Editing an antibody Fv against a PadR-domain protein

The target was a transcription regulator PadR N-terminal domain-containing protein from Pseudonocardiaceae.

Target sequence: MVARREPKMTLPTQLVLGVLLAEPDKEHYGLEVCQAAGLPSGTVHPILARLESCGWVTSQWEEVDPREQGRPRRRYYRMTPDGVAAAQAAVARAHGSITRLGLLRAHPAGGT

Starting Fv, with VH and VL each numbered sequentially: VH: EVQLVQSGAEVKKPGESLKISCKGSGYSLILYRVGWVRQMPGKGLEWMGDIFDFLDWIYYSEKFKVQVTISADKSISTAYLQWSSLKASDTAMYYCARDSNNRWLPFAYWGQGTLVTVSS VL: DIVMTQTPLSLSVTPGQPASISCRSSQSLVAGSGRNYLHWYLQKPGQSPQLLIYEASNRYEGVPDRFSGSGSGTDFTLKISRVEAEDVGVYYCMQNEERPYTFGQGTKVEIK

Here is the predicted structure of the unmutated complex.
């Protein structure tokens, strides 16, 4: 067994997982996760690291040429198939805790 | 087996309100993105918006932002699309759609559609 | 908004003959990973749409191997190697690279 310990379902961890689970098929950049979860980078990046170490998330540098983008390459995070299943189960078990803590926030309605 | 069951066809007059539903079978919709898609008679598909109820995130196409309200009820695994005042131009088929379980692919599961007819 | 343009809008095909449908996007649909956020759906007469091809080239479960997808960036193609009677309907490409998600106009495929 090479599995790492499952992360504790702290409230910030559940928020980060919620952001990833909203579009589990997509790449997510760290800053975008921070903004969407309403959490500082000092909180989010350790969570993403723990999620990666337990195999729920992978990360890679984007393949696009920085000169074409006009910015440095960004690290993106993506849920693994096993990670989506495990995260959904873990969040579902903790669901009442998130609801009782009232972790709803304003999010822009409409498209991009 | 995932199925999305939509409420039945509606015949309405302009100015009336309407709320149509999309109920997921099996596991709760709270952790899945549910989208609404309009198809006007003889026309193509248009994304209206989607909801991720876990975080209470609701996105609208600008075209529909003022026209409809998207919502969900966690306790009965149901998403809703609602109008406060229908127009004849709202006559269309309305689909709900959800990501797949095994690959989380967009709109892999579709409801059967709800035909809404608005005529004087 | 990303505009999706399909050609042709209508196809009349002799059974057993190939068919090809083009989809062009107004912006690149390629992710930092190299994945394409482009999907193909079929709506058979009187039915809801069904997913055929995801991420440009992958057949969804249960889709016959006569369906294939190709392309990257802004230009994508759906091919049916031998059209059968059950393939009749309207084919849509759809992008989910950014909101609002958008569909092509549809390509109606009929049997001669």
């Amino acid at each position: 067994m090479v599995a790492r310990r499952e992360p504790k379902m702290t409230l910030p961890t559940q928020l980060v997982l919620g952001v990833l689970l909203a579009e589990p098929d997509k790449e997510h950049y760290g800053l975008e996760v921070c903004q969407a979860a309403g959490l500082p980078s000092g909180t989010v990046h350790p969570i993403l690291a723990r999620l990666e170490s337990c195999g729920w998330v992978t990360s890679q540098w984007e393949e696009v040429d920085p000169r074409e983008q006009g910015r440095p390459r960004r690290r993106y995070y993506r849920m693994t198939p096993d990670g989506v299943a495990a995260a959904q189960a873990a969040v579902a078990r903790a669901h009442g805790s998130i609801t009782r803590l009232g972790l709803l926030r304003a999010h822009p309605a409409g498209g991009t | 087996e995932v199925q999305l069951v939509q409420s039945g066809a509606e015949v309405k007059k302009p100015g009336e309100s309407l709320k149509i539903s999309c109920k997921g079978s099996g596991y709760s919709l709270i952790l899945y993105r549910v989208g609404w898609v309009r198809q006007m008679p003889g026309k193509g598909l248009e994304w209206m918006g989607d909801i991720f109820d876990f975080l209470d995130w609701i996105y609208y196409s600008e075209k529909f932002k003022v026209q409809v309200t998207i919502s969900a009820d966690k306790s009965i695994s149901t998403a809703y699309l609602q109008w406060s005042s229908l127009k004849a131009s709202d006559t269309a088929m309305y689909y709900c759609a959800r990501d797949s379980n095994n690959r989380w692919l967009p709109f892999a599961y579709w409801g059967q559609g709800t035909l809404v007819t608005v005529s004087s | 908004d990303i505009v999706m343009t399909q050609t042709p809008l209508s196809l009349s095909v002799t059974p057993g003959q190939p068919a090809s449908i083009s989809c062009r996007s107004s912006q690149s649909l390629v992710a930092g990973s190299g994945r394409n956020y482009l999907h193909w759906y079929l709506q058979k007469p009187g039915q809801s749409p069904q997913l055929l091809i995801y991420e440009a080239s992958n057949r969804y479960e249960g889709v016959p191997d006569r369906f294939s997808g190709s392309g990257s960036g802004t230009d994508f193609t759906l091919k049916i190697s031998r059209v059968e009677a059950e393939d009749v309907g309207v084919y849509y490409c759809m992008q989910n690279e950014e909101r609002p998600y958008t569909f092509g106009q549809g390509t109606k495929v009929e049997i001669k």

All structures and binding outcomes here are computed, reflecting a model's assessment of the interface rather than measurements.

Round 1 tried VH F52A, in CDR-H2. In simulations of the complex, this variant was predicted to bind far less favorably than the starting Fv, which remained the working design. VH F52 had rested against G18, L21 and A22 on a target helix, where the small glycine and alanine leave room for a ring to lie close. Alanine kept only a methyl group, probably too little to cover that patch, and the variant could not be placed reliably on the target.

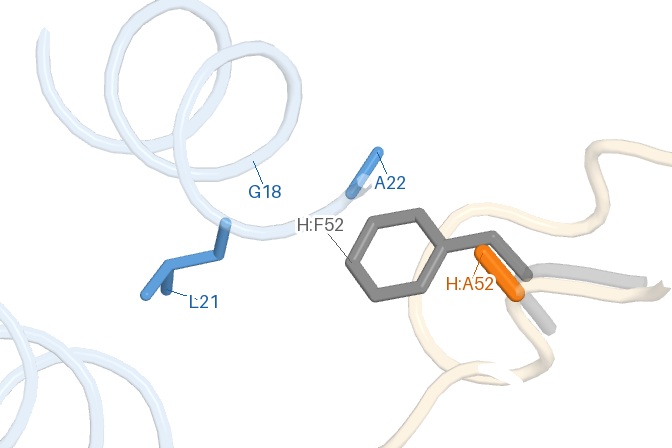
VH F52A is overlaid on the earlier design's pose, with the old side chain gray, the new one orange and target G18, L21 and A22 blue. Dashes in these pictures mark polar contacts in a single prediction; the discussion ignores those that don't recur across predictions.

Round 2 tried VH F52L, which was predicted to be highly detrimental to binding relative to the working design. Leucine offered target G18, L21 and A22 more hydrophobic bulk than alanine, but again no dependable binding geometry emerged. This suggested that hydrophobicity alone was insufficient, and that a branched side chain could not stand in for the flat ring.

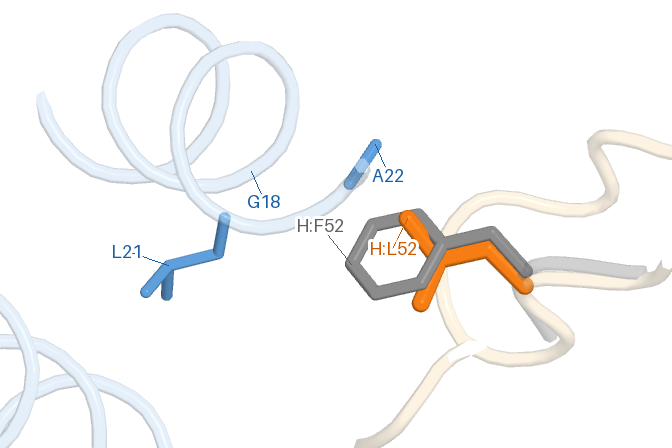
VH F52L is overlaid on the earlier design's pose beside target G18, L21 and A22.

Round 3 combined VH F52L + VH F54S. Set against the working design, the variant was a far weaker predicted binder. VH F54, also in CDR-H2, had spanned target G18 and V91, so the pair removed both rings from around G18, and the pose was uncertain. Because F52L had already done so poorly alone, the serine's own effect could not be judged. Neither edit was kept.

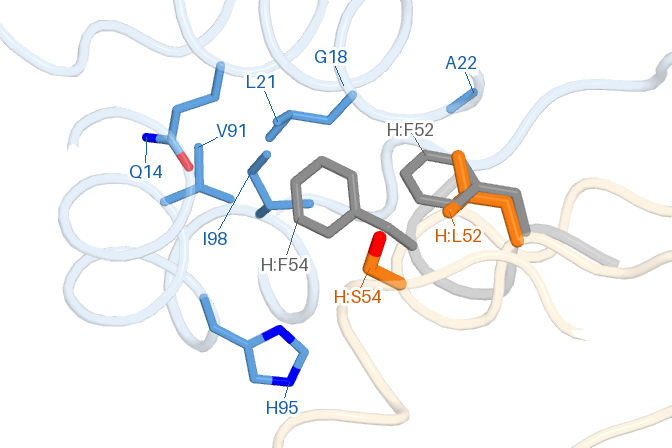
VH F52L + VH F54S is overlaid on the earlier design's pose near target Q14, G18, L21, A22, V91, H95 and I98.

Round 4 introduced VL G32M + VL E97L. Predicted affinity improved, and the variant became the working design. In CDR-L1, glycine had only skimmed target E27, Y29, E62, E63 and Y76, whereas methionine settled against E27, Y29 and Y76. In CDR-L3, position 97 kept its hydrogen bond to target K26, made through the binder's backbone. Elsewhere, VL S33 gained packing against target E27, while VH W104 lost contact with target V84 and VL N96 lost its hydrogen bond to target D25. This round alone could not assign the gain to either edit.

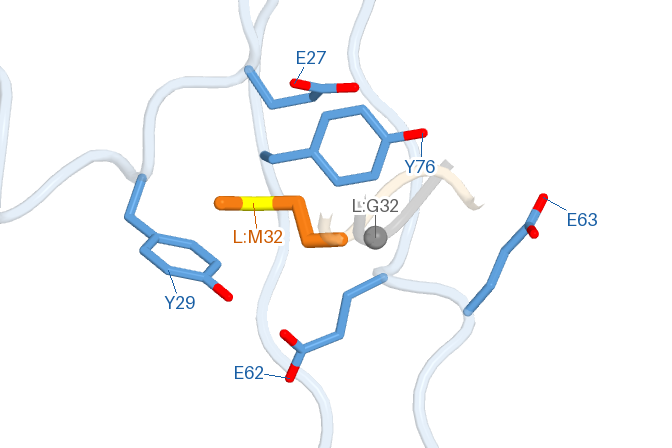
VL G32M is shown with target E27, Y29, E62, E63 and Y76.

Round 5 made the reversion VL M32G. Given this edit, the binder was expected to bind the target better, and it was carried forward. The methionine contacts disappeared, as did a hydrogen bond from VH R33 to the backbone of target A22, but the restored glycine formed a backbone-to-backbone hydrogen bond with target E63. Its small size and flexibility may have allowed that approach.

The working design now differed from the start only by VL E97L, isolating that edit as favorable in the predictions. Its unchanged bond to target K26 did not explain why, although removing a negative charge near the target's acidic E23, D25 and E27 was one possibility.

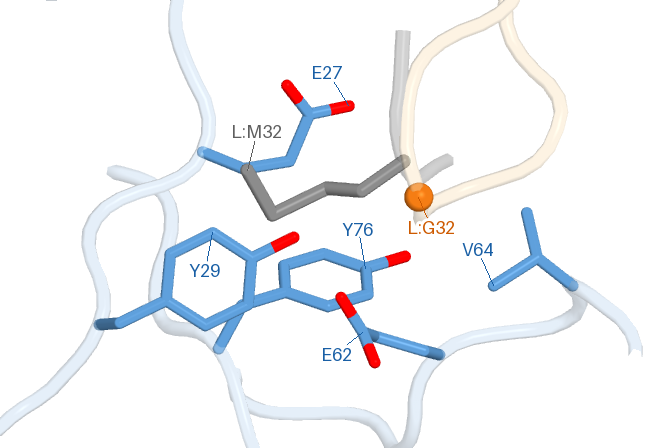
VL M32G is shown with target E27, Y29, E62, V64 and Y76.

Round 6 tested VH F52W. In the simulated complex, the variant was computed to bind far less favorably than the working design. Tryptophan preserved aromatic character, yet no trustworthy pose was found. Its larger ring system may not have fitted the space that phenylalanine occupied over target G18, L21 and A22.

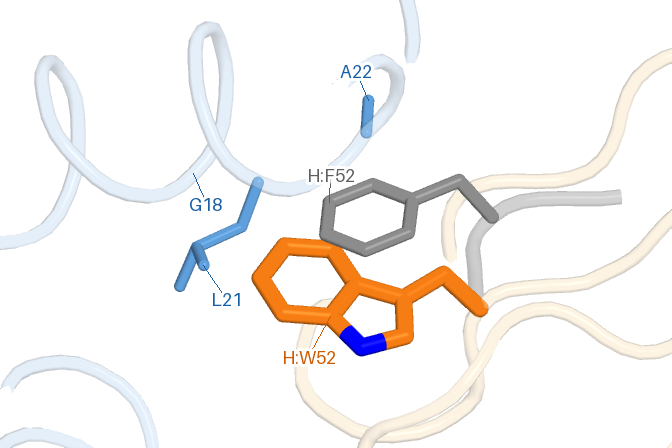
VH F52W is shown with target G18, L21 and A22.

Round 7 tried VH F54L, which was predicted to be detrimental to binding and was not kept. In the working design, phenylalanine reached target Q14, G18, V91 and H95, bridging two helical stretches. Leucine held on to V91 alone. VH L31 also lost its contact with target V91, and VH R33 its salt bridge to target E23. The ring's breadth appeared to matter for reaching across this surface.

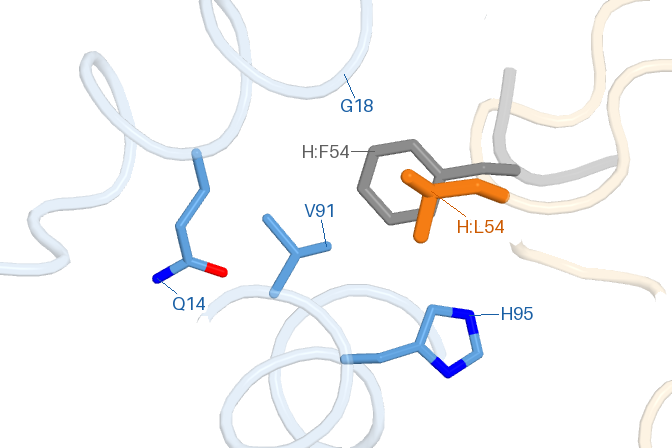
VH F54L is shown with target Q14, G18, V91 and H95.

Round 8 tested VH F52E. Compared with the working design, this variant was modelled as a far weaker binder. Its placement on the target was unresolved. A carboxylate would probably be costly to bury against nonpolar target G18, L21 and A22, but uncharged replacements had fared badly too. The simplest shared explanation was the loss of phenylalanine's particular size and shape.

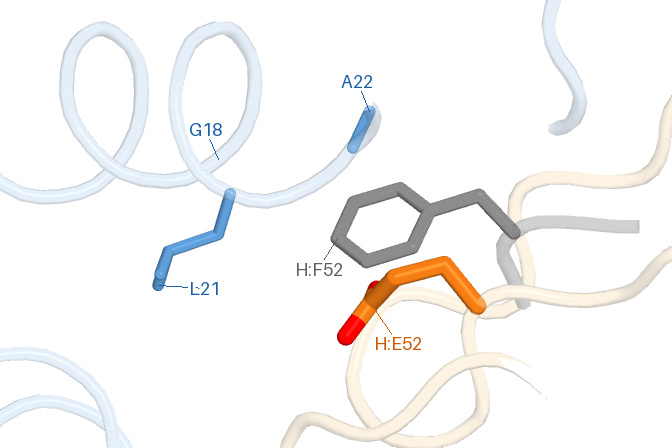
VH F52E is shown with target G18, L21 and A22.

Round 9 paired VH Y32Q + VH W57L. Predicted affinity worsened sharply, and both were discarded. In CDR-H1, tyrosine had leaned on target Q88, while glutamine found no lasting partner. In CDR-H2, tryptophan had covered target V19, A22 and A36, while leucine merely grazed G18, V19 and A22. The pose shifted, with VH L31 losing target V91 and VL Y101 gaining a hydrogen bond to target K26. Reduced aromatic coverage of the helices was a plausible cause, though the two edits could not be separated.

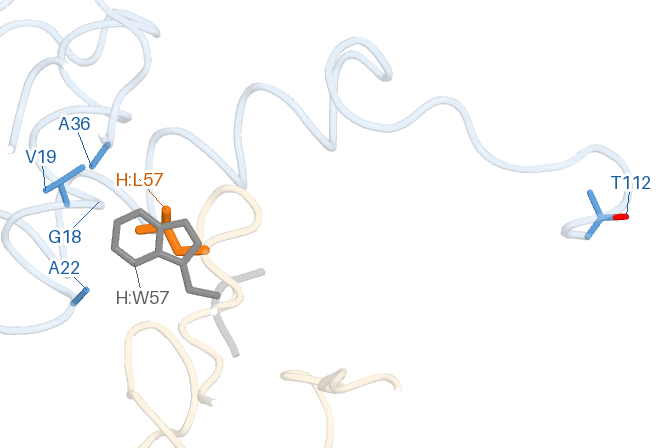
VH W57L is shown with target G18, V19, A22, A36 and T112.

Round 10 made VH L31H, in CDR-H1. With this edit, the binder was expected to bind far worse than the working design. Leucine had fitted against target Q88 and V91, but the more polar, rigid histidine made only glancing contact with L21, Q88 and A92. VH F52 lost target G18 and VH F54 lost target Q14. New contacts from VH F54 to target I98 and VH Y59 to target P108 apparently did not compensate. Leucine may therefore have helped seat the neighboring rings.

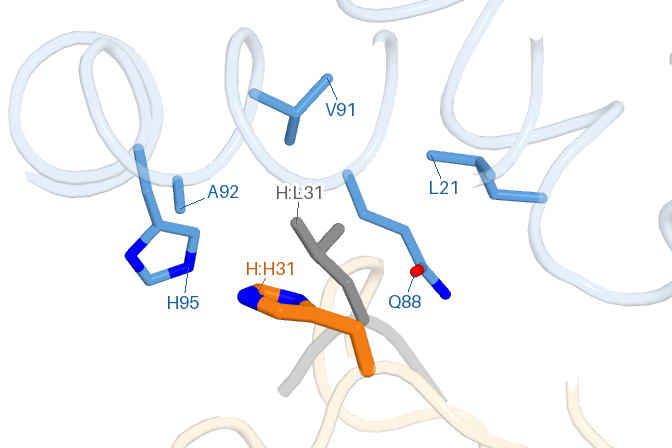
VH L31H is shown with target L21, Q88, V91, A92 and H95.

Round 11 tried VL R99Y, in CDR-L3. In simulations, the variant was predicted to bind less favorably than the working design. Arginine had only brushed target E23 in that design, although the two formed a salt bridge in the starting complex. Tyrosine made no persistent target contact. So light a contact explained little by itself, but the positive charge may have attracted the acidic loop even without close packing.

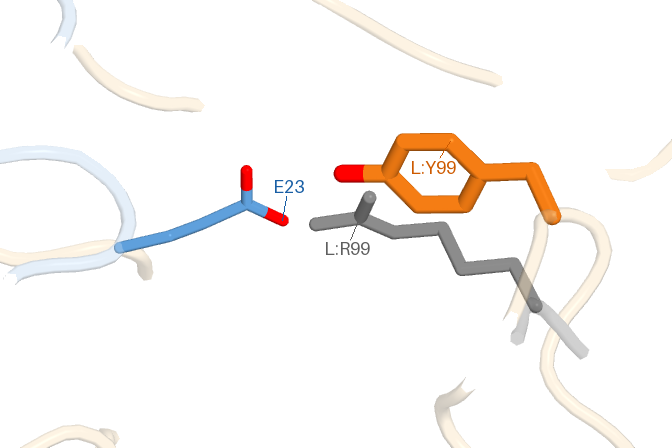
VL R99Y is shown with target E23.

Round 12 combined VL R35N + VL Y37N, both in CDR-L1. The pair was predicted to be detrimental to binding and was set aside. Arginine had formed a salt bridge with target E27 and a hydrogen bond to the backbone of target D25, despite lying near the positive target R78. Tyrosine had lain against target K26 and hydrogen-bonded to E27. The shorter asparagines at 35 and 37 scarcely reached target R78 and K26, respectively. VH W104 gained contact with target T80, and VL S33 a backbone hydrogen bond to target E27, but the lost interactions probably mattered more. Neither edit was tested alone.

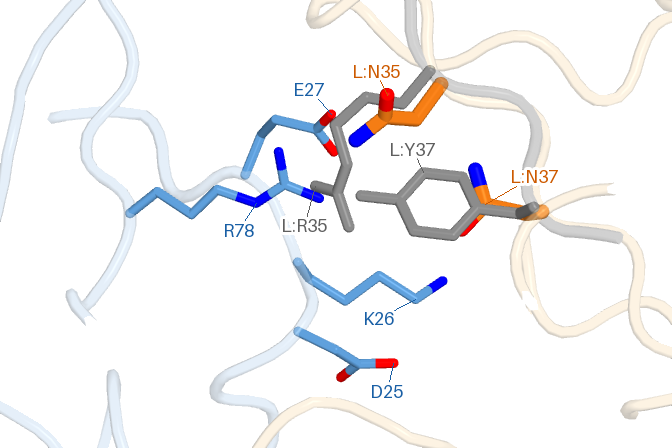
VL R35N + VL Y37N is shown with target D25, K26, E27 and R78.

Round 13 introduced VH D99R, in CDR-H3. Set against the working design, the variant was a stronger predicted binder and took its place. Aspartate had made no stable target contact, and in the starting complex it had sat near the like-charged target D25. Arginine hydrogen-bonded to the backbone of target L21, lay along P24 and hydrogen-bonded to Q88. VH W104 also gained a backbone hydrogen bond to target D25. Arginine's length and hydrogen-bond donors probably let it link the two helices, while the charge reversal may have suited the adjacent acidic loop.

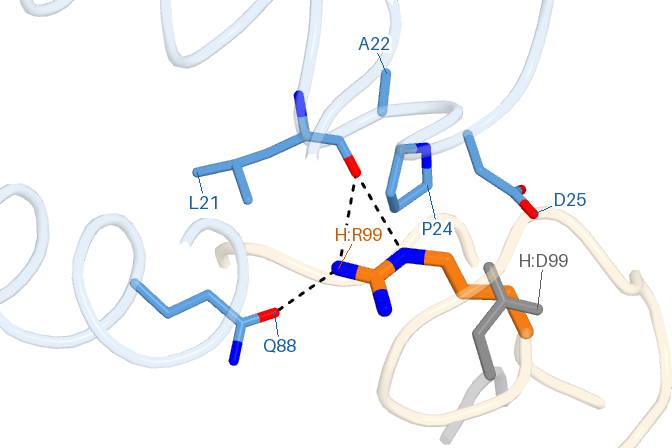
VH D99R is shown with target L21, A22, P24, D25 and Q88.

Round 14 tested VH Y59I, in CDR-H2. Predicted affinity was roughly maintained, and the working design kept its tyrosine. That ring had touched G111 in a loop at the target's C-terminal end, whereas isoleucine had no consistent contact. VL Y37 also lost its packing against target K26. Neither contact seemed to contribute much in this setting.

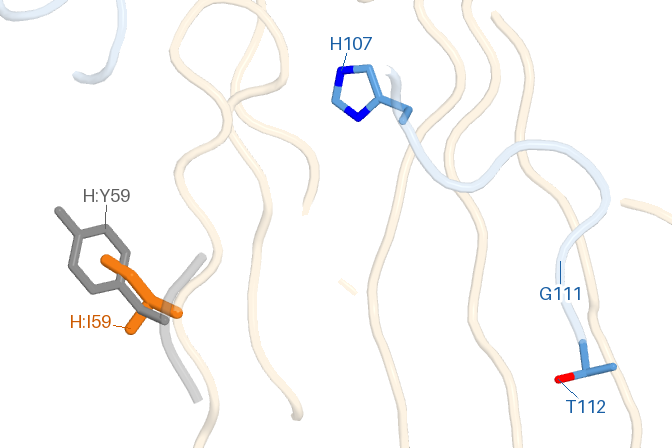
VH Y59I is shown with target H107, G111 and T112.

The best design overall came from round 13 and carried VH D99R + VL E97L. It was predicted to bind far better than the starting Fv, and its interface was modelled with confidence.

Final sequence: VH: EVQLVQSGAEVKKPGESLKISCKGSGYSLILYRVGWVRQMPGKGLEWMGDIFDFLDWIYYSEKFKVQVTISADKSISTAYLQWSSLKASDTAMYYCARRSNNRWLPFAYWGQGTLVTVSS VL: DIVMTQTPLSLSVTPGQPASISCRSSQSLVAGSGRNYLHWYLQKPGQSPQLLIYEASNRYEGVPDRFSGSGSGTDFTLKISRVEAEDVGVYYCMQNLERPYTFGQGTKVEIK

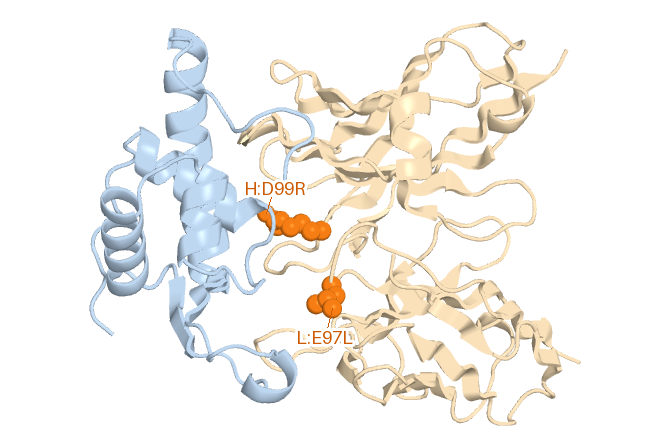
The whole final complex is shown with the target pale blue, the binder pale orange and the side chains of VH D99R + VL E97L as orange spheres.

For this target, the predictions favored closely fitted hydrophobic side chains over the helical surface around G18, A22 and V91. Phenylalanine at VH 52 tolerated none of the replacements tried, and phenylalanine at VH 54 and leucine at VH 31 were each preferred to the single substitution tested. VH Y32 and W57 were supported as a pair, while VH 59 accepted isoleucine with little change.

Around the target's acidic loop from E23 to E27, the predictions favored long hydrogen-bonding side chains and less negative charge: arginine at VH 99 and VL 99, the VL R35 and Y37 pair, and leucine over glutamate at VL 97. Glycine was preferred to methionine at VL 32, despite methionine's added packing. The changes to avoid, by these predictions, were resizing the central aromatic rings, placing polar groups against the hydrophobic patch, and stripping reach or positive charge from the residues facing the acidic loop.